# What does this aminotransferase surface want from a nanobody?

The target is adenosylmethionine-8-amino-7-oxononanoate aminotransferase from Planctomycetota.

Target sequence: MAAKITGSVVDISPSGDLITDLTAERLVGIGHSEETKIVVDDEFETFGIYGPEHQQPEMTLIAILEDGQPLRLHLVSDSASMMLGVKKGAPVQVH

Starting nanobody, numbered sequentially: QVQLVESGGGLVQPGGSLRLSCAASGSIYSINIMGWYRQAPGEQRESVASMSSSGRELYADSVKGRFTISRDNAKNTVALQMNSLKPEDTAVYYCHAFVREDPQTIFYWGQGTQVTVSS

In silico complex, binder last:
Amino acid sequence: MAAKITGSVVDISPSGDLITDLTAERLVGIGHSEETKIVVDDEFETFGIYGPEHQQPEMTLIAILEDGQPLRLHLVSDSASMMLGVKKGAPVQVH
Amino acid sequence: QVQLVESGGGLVQPGGSLRLSCAASGSIYSINIMGWYRQAPGEQRESVASMSSSGRELYADSVKGRFTISRDNAKNTVALQMNSLKPEDTAVYYCHAFVREDPQTIFYWGQGTQVTVSS
Repeated sequence: MAAKITGSVVDISPSGDLITDLTAERLVGIGHSEETKIVVDDEFETFGIYGPEHQQPEMTLIAILEDGQPLRLHLVSDSASMMLGVKKGAPVQVH
Repeated sequence: QVQLVESGGGLVQPGGSLRLSCAASGSIYSINIMGWYRQAPGEQRESVASMSSSGRELYADSVKGRFTISRDNAKNTVALQMNSLKPEDTAVYYCHAFVREDPQTIFYWGQGTQVTVSS
């Protein structure tokens, strides 16, 4: 059975990133590969967990895990919050 | 690869109406969001309206009450009904879609359709 962790969006950054309460410690049991699935607001899917120095194309939704910071959802060169219509409190699942 | 094709733009007088349509085609696993943004010359792109696959709608404040978005999930199409048009609505309107292409999820946009509101 695949592991599953549920958190939520707890803040929106000035640039529109969705800041979650999913710390690296909470994600220990989840594989951090390109097949790791992240579902935002029960609807919006993306795959993979990246570092802050990713090289993903513009307009790609990615999950970023950076040392000392919780997982965040980032839309490259744009606002994830605005483009997805996602607000604080939205559920976030990682499989 | 996904292609978005817009139609329905044109020249209209202030107070008039237009209906934009957009169809997505190509190798599509799923589409989470379809919607519209616009850009006037020399200005930053502005998100106009979007709709998720579950029907959640989002509108820019500048168009609320005048524009209505609709979506047909079976045909992968989205439409924007634009009423009470104003000169400030003049822009190129781009369809956009949030598309799953394994392993990434990417927003695509079309080539744009011109909307001109002028007497």

Structures and binding effects here are all computed by models; nothing was measured.

## CDR1 against F44

Problem: The first parent sequence is the starting nanobody, and the parent is always the best design so far. Its I33, in CDR1, rests against the target's F44. For the I33L mutant, indicate the direction of any change in predicted binding.

Solution: Upward, by a large margin. L33 still covers the target's F44 and now reaches L84 as well, while the neighboring N32 hydrogen-bonds to the backbone of the target's E45. Leucine is no bigger than isoleucine, only branched differently, so the likely gain is a better fit between greasy side chains. I33L joins the parent sequence.

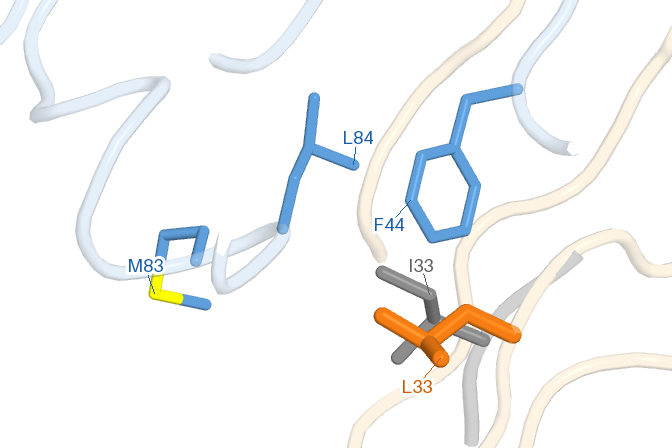
I33L beside the target's F44, M83 and L84, with the old side chain in gray, the new one in orange and the target's residues in blue. Here and below, any dashes link polar atoms that lie close in one sampled model; some don't hold up in repeat predictions, and the text doesn't count them.

## The end of CDR3

Problem: Late in CDR3, the binder's F107 shares a backbone-to-backbone hydrogen bond with the target's M59, and its ring covers M59, L75, M83 and L84. Would the binder be expected to bind better or worse after F107L?

Solution: Much worse, by prediction. The backbone hydrogen bond survives, but L107 reaches only M59 and M83. Contacts also slip elsewhere: the binder's F98 leaves F44, and its I106 leaves M59. A plausible reason is that the smaller side chain leaves L75 and L84 uncovered. The parent sequence keeps F107.

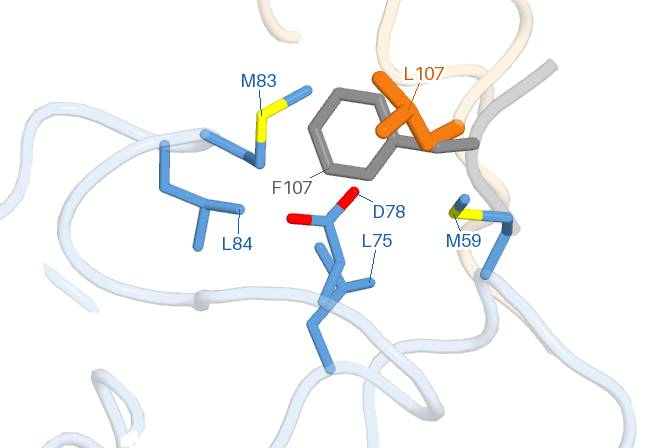
F107L near the target's M59, L75, D78, M83 and L84.

## The glutamates beside F44, and M83

Problem: The binder's N32, in CDR1, touches the target's F44 and hydrogen-bonds to the backbone of E45. Before N32H goes on the order sheet, does it hurt predicted binding?

Solution: No, it is expected to be essentially neutral. H32 loses the hydrogen bond but lies against both F44 and E45. One contact may simply pay for the other. N32 stays in the parent sequence.

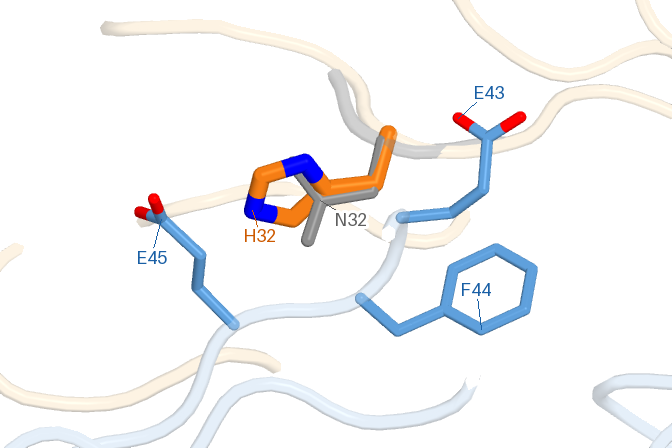
N32H near the target's E43, F44 and E45.

Problem: At the start of CDR3, the binder's H96 only grazes the target's M83. For the H96F mutant, which way does predicted binding move?

Solution: No clear direction. F96 does settle against M83, as does the binder's framework residue Y37, yet the prediction shows no benefit. The contacts don't explain why. The parent sequence keeps H96.

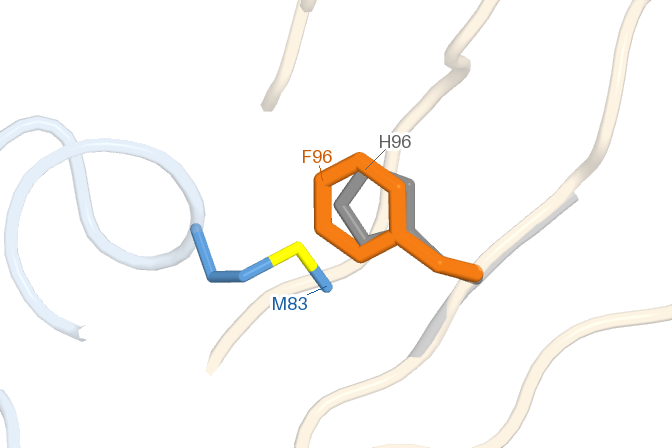
H96F beside the target's M83.

Problem: This mutant pairs N32K with F98Y. In the parent sequence, N32 touches the target's F44 and bonds to the backbone of E45, while F98, in CDR3, covers F44, L61 and L84. Would the pair be predicted to bind better or worse?

Solution: Worse, apparently. Y98 keeps all three of F98's contacts and adds a hydrogen bond to the backbone of E45. K32, though, makes only faint contact with E43, F44 and E45, despite its opposite charge to the glutamates. Losing N32's contacts may be part of the cost, but the changes came together and neither can be blamed alone. The parent sequence is unchanged.

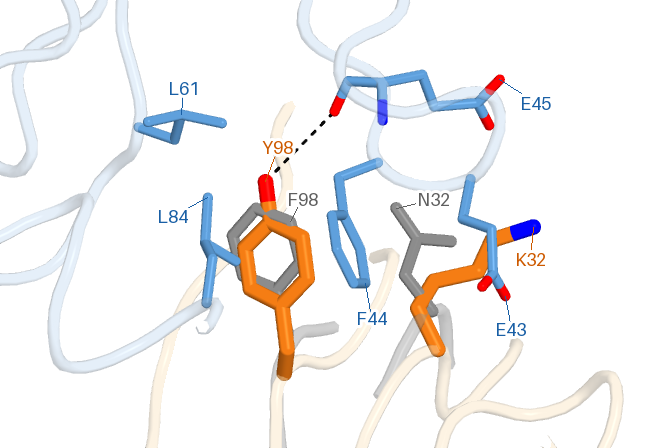
N32K and F98Y near the target's E43, F44, E45, L61 and L84.

## The greasy center and its polar rim

Problem: Three changes arrive at once: L33V, S52V and R56Q. In the parent sequence, L33 covers the target's F44 and L84. In CDR2, S52 hydrogen-bonds to E43 and R56 forms a salt bridge with D41. Does the trio hurt predicted binding?

Solution: Yes, it is predicted to suffer badly. The model no longer places the binder with confidence, so there are no new contacts to read. The mutant has a smaller side chain at 33, no polar group at 52 and no charge at 56, and any of these could matter. The trial can't say which does. All three are dropped.

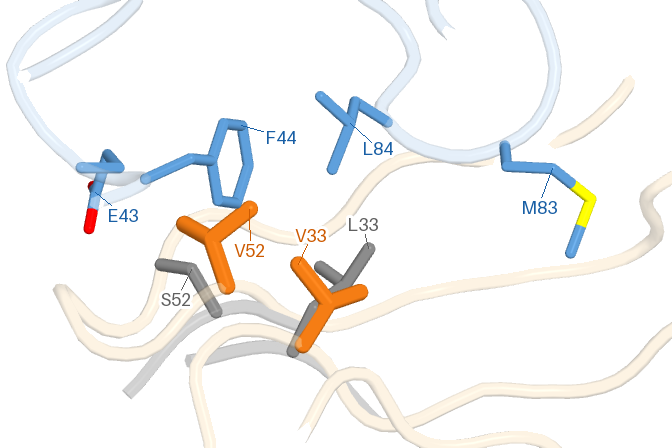
L33V and S52V, laid onto the parent design's pose, near the target's E43, F44, M83 and L84.

Problem: The binder's F98 sits among the target's F44, L61 and L84. For the F98K mutant, indicate the direction of any change in predicted binding.

Solution: Sharply downward. No reliable placement comes out of the model. The likely reason is charge: lysine brings a positive group to a spot lined with greasy side chains. F98 remains in the parent sequence.

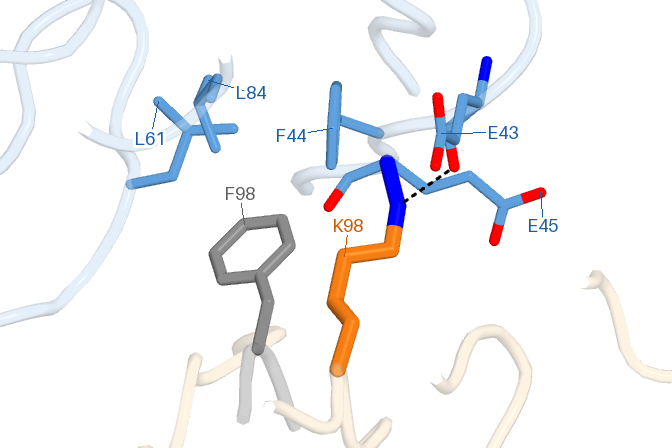
F98K near the target's F44, L61 and L84, with E43 and E45 alongside.

Problem: The binder's L33 is back in question, with its contacts to the target's F44 and L84. Would the binder be expected to bind better or worse after L33F?

Solution: Much worse, according to the model, which again finds no dependable placement. Phenylalanine is greasy too, so size is the likelier trouble: the larger ring may not fit where leucine does. L33 stays.

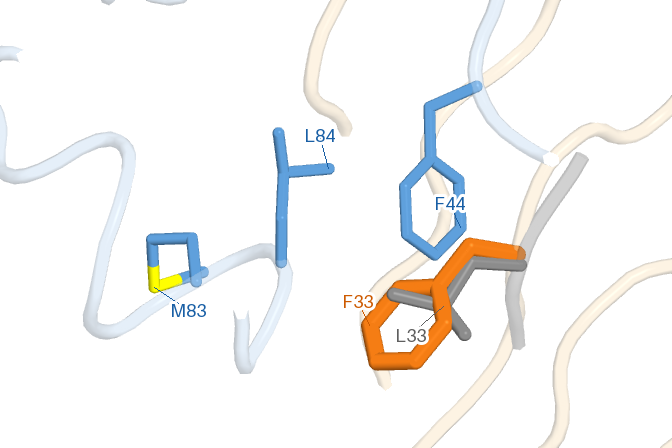
L33F, laid onto the parent design's pose, near the target's F44, M83 and L84.

## CDR3 beside F47

Problem: In CDR3, the binder's R100 forms a salt bridge with the target's E45 and lies against F47. Does R100H hurt predicted binding?

Solution: No, it should be about the same. H100 keeps the contact with F47 but gives up the salt bridge. That bridge may therefore add little in this setting. The parent sequence keeps R100.

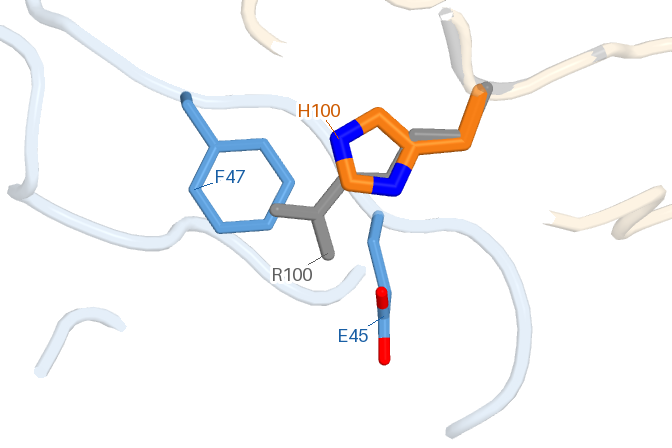
R100H beside the target's E45 and F47.

Problem: A little further along, the binder's P103 has only slight contact with the target's F47. For the P103R mutant, which way does predicted binding go?

Solution: Upward. R103 now lies against F47, probably because its longer side chain covers more of that ring. The gain comes even though the binder's R100 ends up close to the target's K37, a like charge. P103R joins the parent sequence.

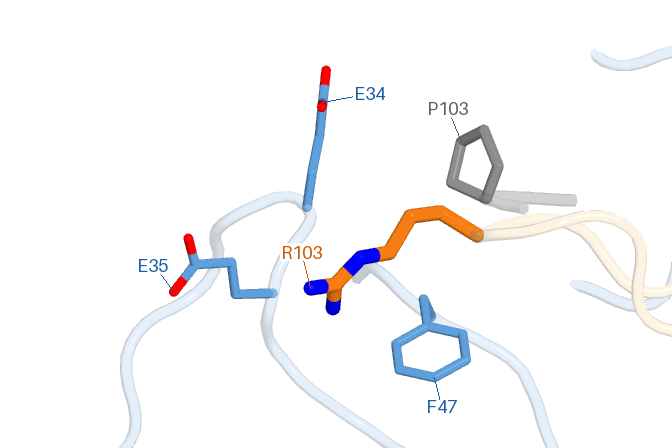
P103R near the target's E34, E35 and F47.

## CDR1 and the M59 strand

Problem: F107L returns, now alongside N32Y. In the parent sequence, N32 touches the target's F44 and bonds to the backbone of E45. F107 covers M59, L75, M83 and L84, with its backbone bonded to M59. Would this pair be predicted to bind better or worse?

Solution: Better. Y32 lies against F44 and E45 and hydrogen-bonds to E45. L107 keeps the backbone bond and this time holds M59, L75 and M83. The binder's F98 shifts from F44 and L61 to L75 and M83, and R100 is no longer close to K37. Tyrosine offers both a ring and a polar group, which may suit F44 beside a glutamate. Still, the credit belongs to the pair, since F107L alone fared far worse in an earlier parent. Both changes join the parent sequence.

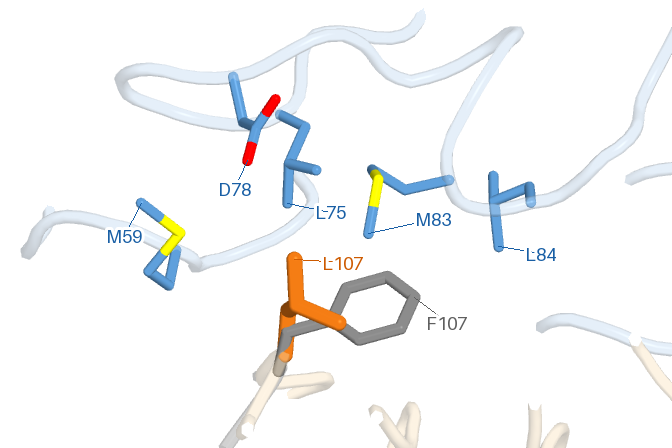
F107L near the target's M59, L75, D78, M83 and L84.

Problem: The binder's I106, in CDR3, rests against the target's M59. Does I106G hurt predicted binding?

Solution: Yes, it is expected to suffer greatly. G106 has only faint contact with M59, T60 and L61. The binder's F98 swings back to F44 and L61, and its L58 lets go of G85. Glycine has no side chain to cover M59, which is the simplest explanation. I106 stays.

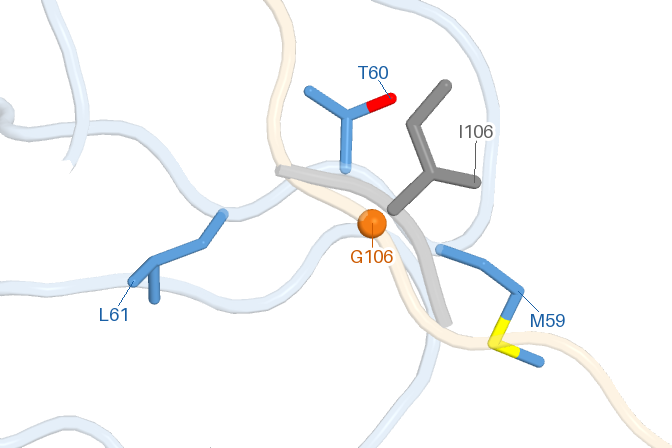
I106G near the target's M59, T60 and L61.

Problem: The same I106, with the same contact to the target's M59, now faces I106D. Indicate the direction of any change in predicted binding.

Solution: Strongly downward, and the model can't settle on a placement. A negative charge is a poor match for greasy M59, which probably explains the loss. The parent sequence still keeps I106.

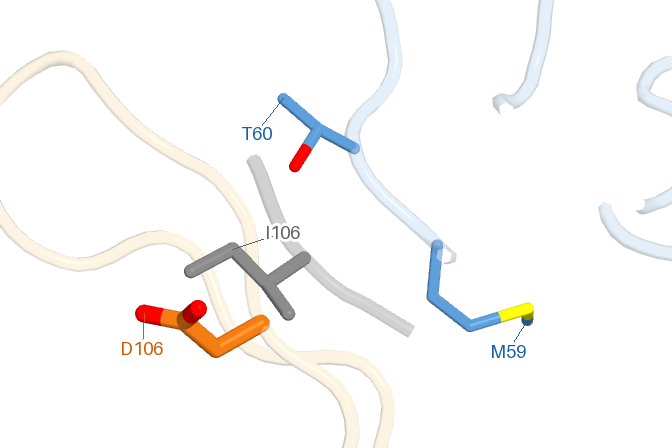
I106D near the target's M59 and T60.

## Along the CDR3 loop

Problem: Three CDR3 changes come together: F98L, E101V and T105A. In the parent sequence, F98 covers the target's L75, M83 and L84, and E101 has no steady contact. T105 touches L61, shares a backbone-to-backbone hydrogen bond with it, and also bonds to the backbone of E45. Would the binder be predicted to bind better or worse?

Solution: Better. L98 sits against F44 and L84. A105 loses the bond to E45 but keeps both links to L61. Elsewhere, the binder's R103 forms a salt bridge with E35. Removing E101's negative charge may suit a target surface rich in glutamates, though the trial doesn't separate the three changes. All of them join the parent sequence.

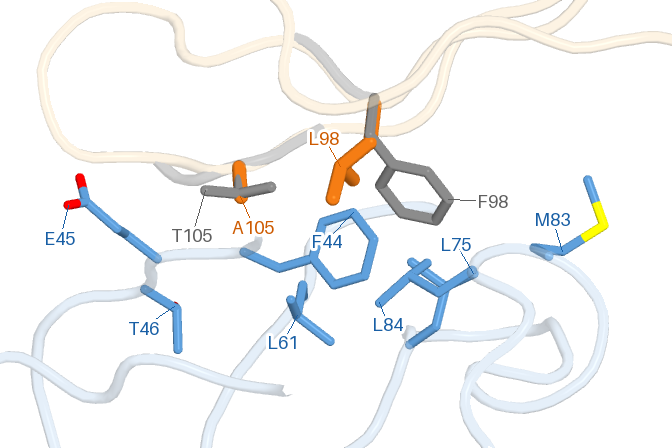
F98L and T105A near the target's F44, E45, T46, L61, L75, M83 and L84.

Problem: This mutant combines L98I with I106V. L98 covers the target's F44 and L84, and I106 covers M59. Does the pair hurt predicted binding?

Solution: No, it looks essentially neutral. I98 touches F44, M83 and L84, and V106 stays on M59. The binder's Y32 now bonds to the backbone of E45 rather than its side chain, and R100 leaves F47. Swapping one greasy, unringed side chain for another probably changes little here. The parent sequence stands.

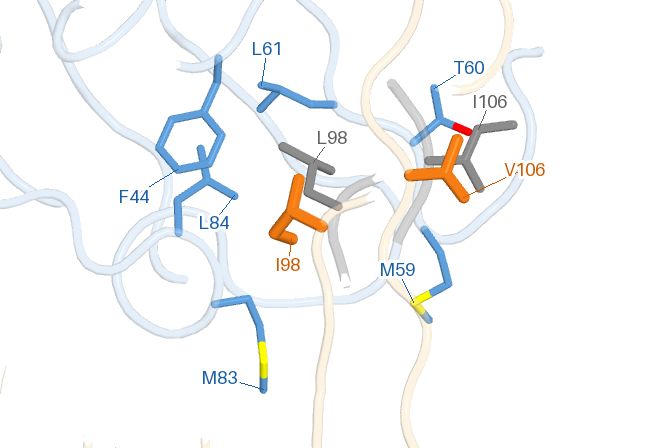
L98I and I106V near the target's F44, M59, T60, L61, M83 and L84.

Problem: R103K comes with I106F. R103 forms a salt bridge with the target's E35 and lies against F47, while I106 rests on M59. Which way does predicted binding move?

Solution: Downward. K103 keeps both of R103's contacts. F106 leaves M59 for P57 and T60, and the binder's A105 loses its side-chain contact with L61. The bulkier ring at 106 is the likelier culprit, but the pair was never split. Neither change is kept.

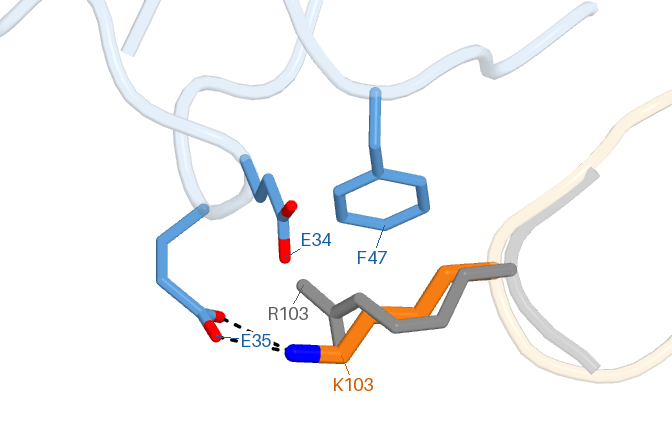
R103K near the target's E34, E35 and F47.

## What this target wants from a binder

The best design overall carries N32Y, I33L, F98L, E101V, P103R, T105A and F107L, and is predicted to bind far better than the starting nanobody.

Final sequence: QVQLVESGGGLVQPGGSLRLSCAASGSIYSIYLMGWYRQAPGEQRESVASMSSSGRELYADSVKGRFTISRDNAKNTVALQMNSLKPEDTAVYYCHALVRVDRQAILYWGQGTQVTVSS

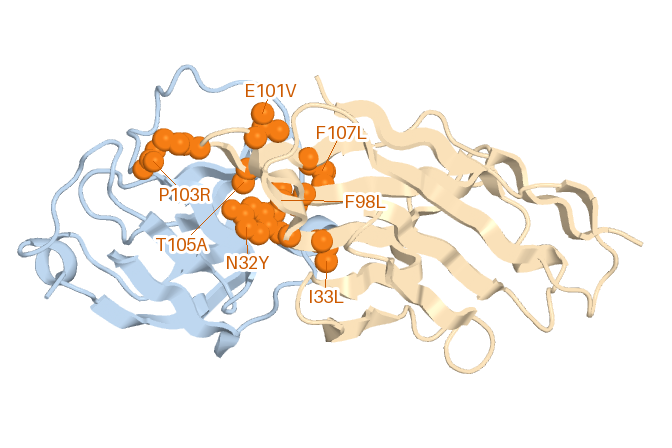
The whole final complex, with the target in pale blue, the binder in pale orange and the side chains that differ from the start as orange spheres.

The predictions favor a greasy center with a polar, mostly positive rim. At binder position 33, leucine is the clear choice, covering the target's F44 and L84; phenylalanine fares far worse. Position 98 needs a greasy side chain too. Leucine and isoleucine both appear in well-ranked designs, while lysine is heavily penalized.

Position 106 should cover M59 with a mid-sized, branched, greasy side chain. Isoleucine serves, and valine seems tolerated alongside L98I. Glycine and aspartate do badly, and phenylalanine is doubtful.

Around the rim, arginine at 103 helps by reaching F47, and in the final model it also pairs with E35. Tyrosine at 32 is promising beside F44 and E45, but it was tested only with F107L. Position 107 depends on its surroundings: leucine there fares poorly in one parent and well, with N32Y, in another. The salt bridge from R100 to E45 looks dispensable, at least in the parent where it was tested. S52 and R56 hold E43 and D41 in the final model, and keeping them is the cautious choice, though neither was tested alone.

Above all, the predictions advise against putting charge into the greasy center or leaving M59 uncovered. They also warn that an extra contact, like F96 on M83, need not bring a gain.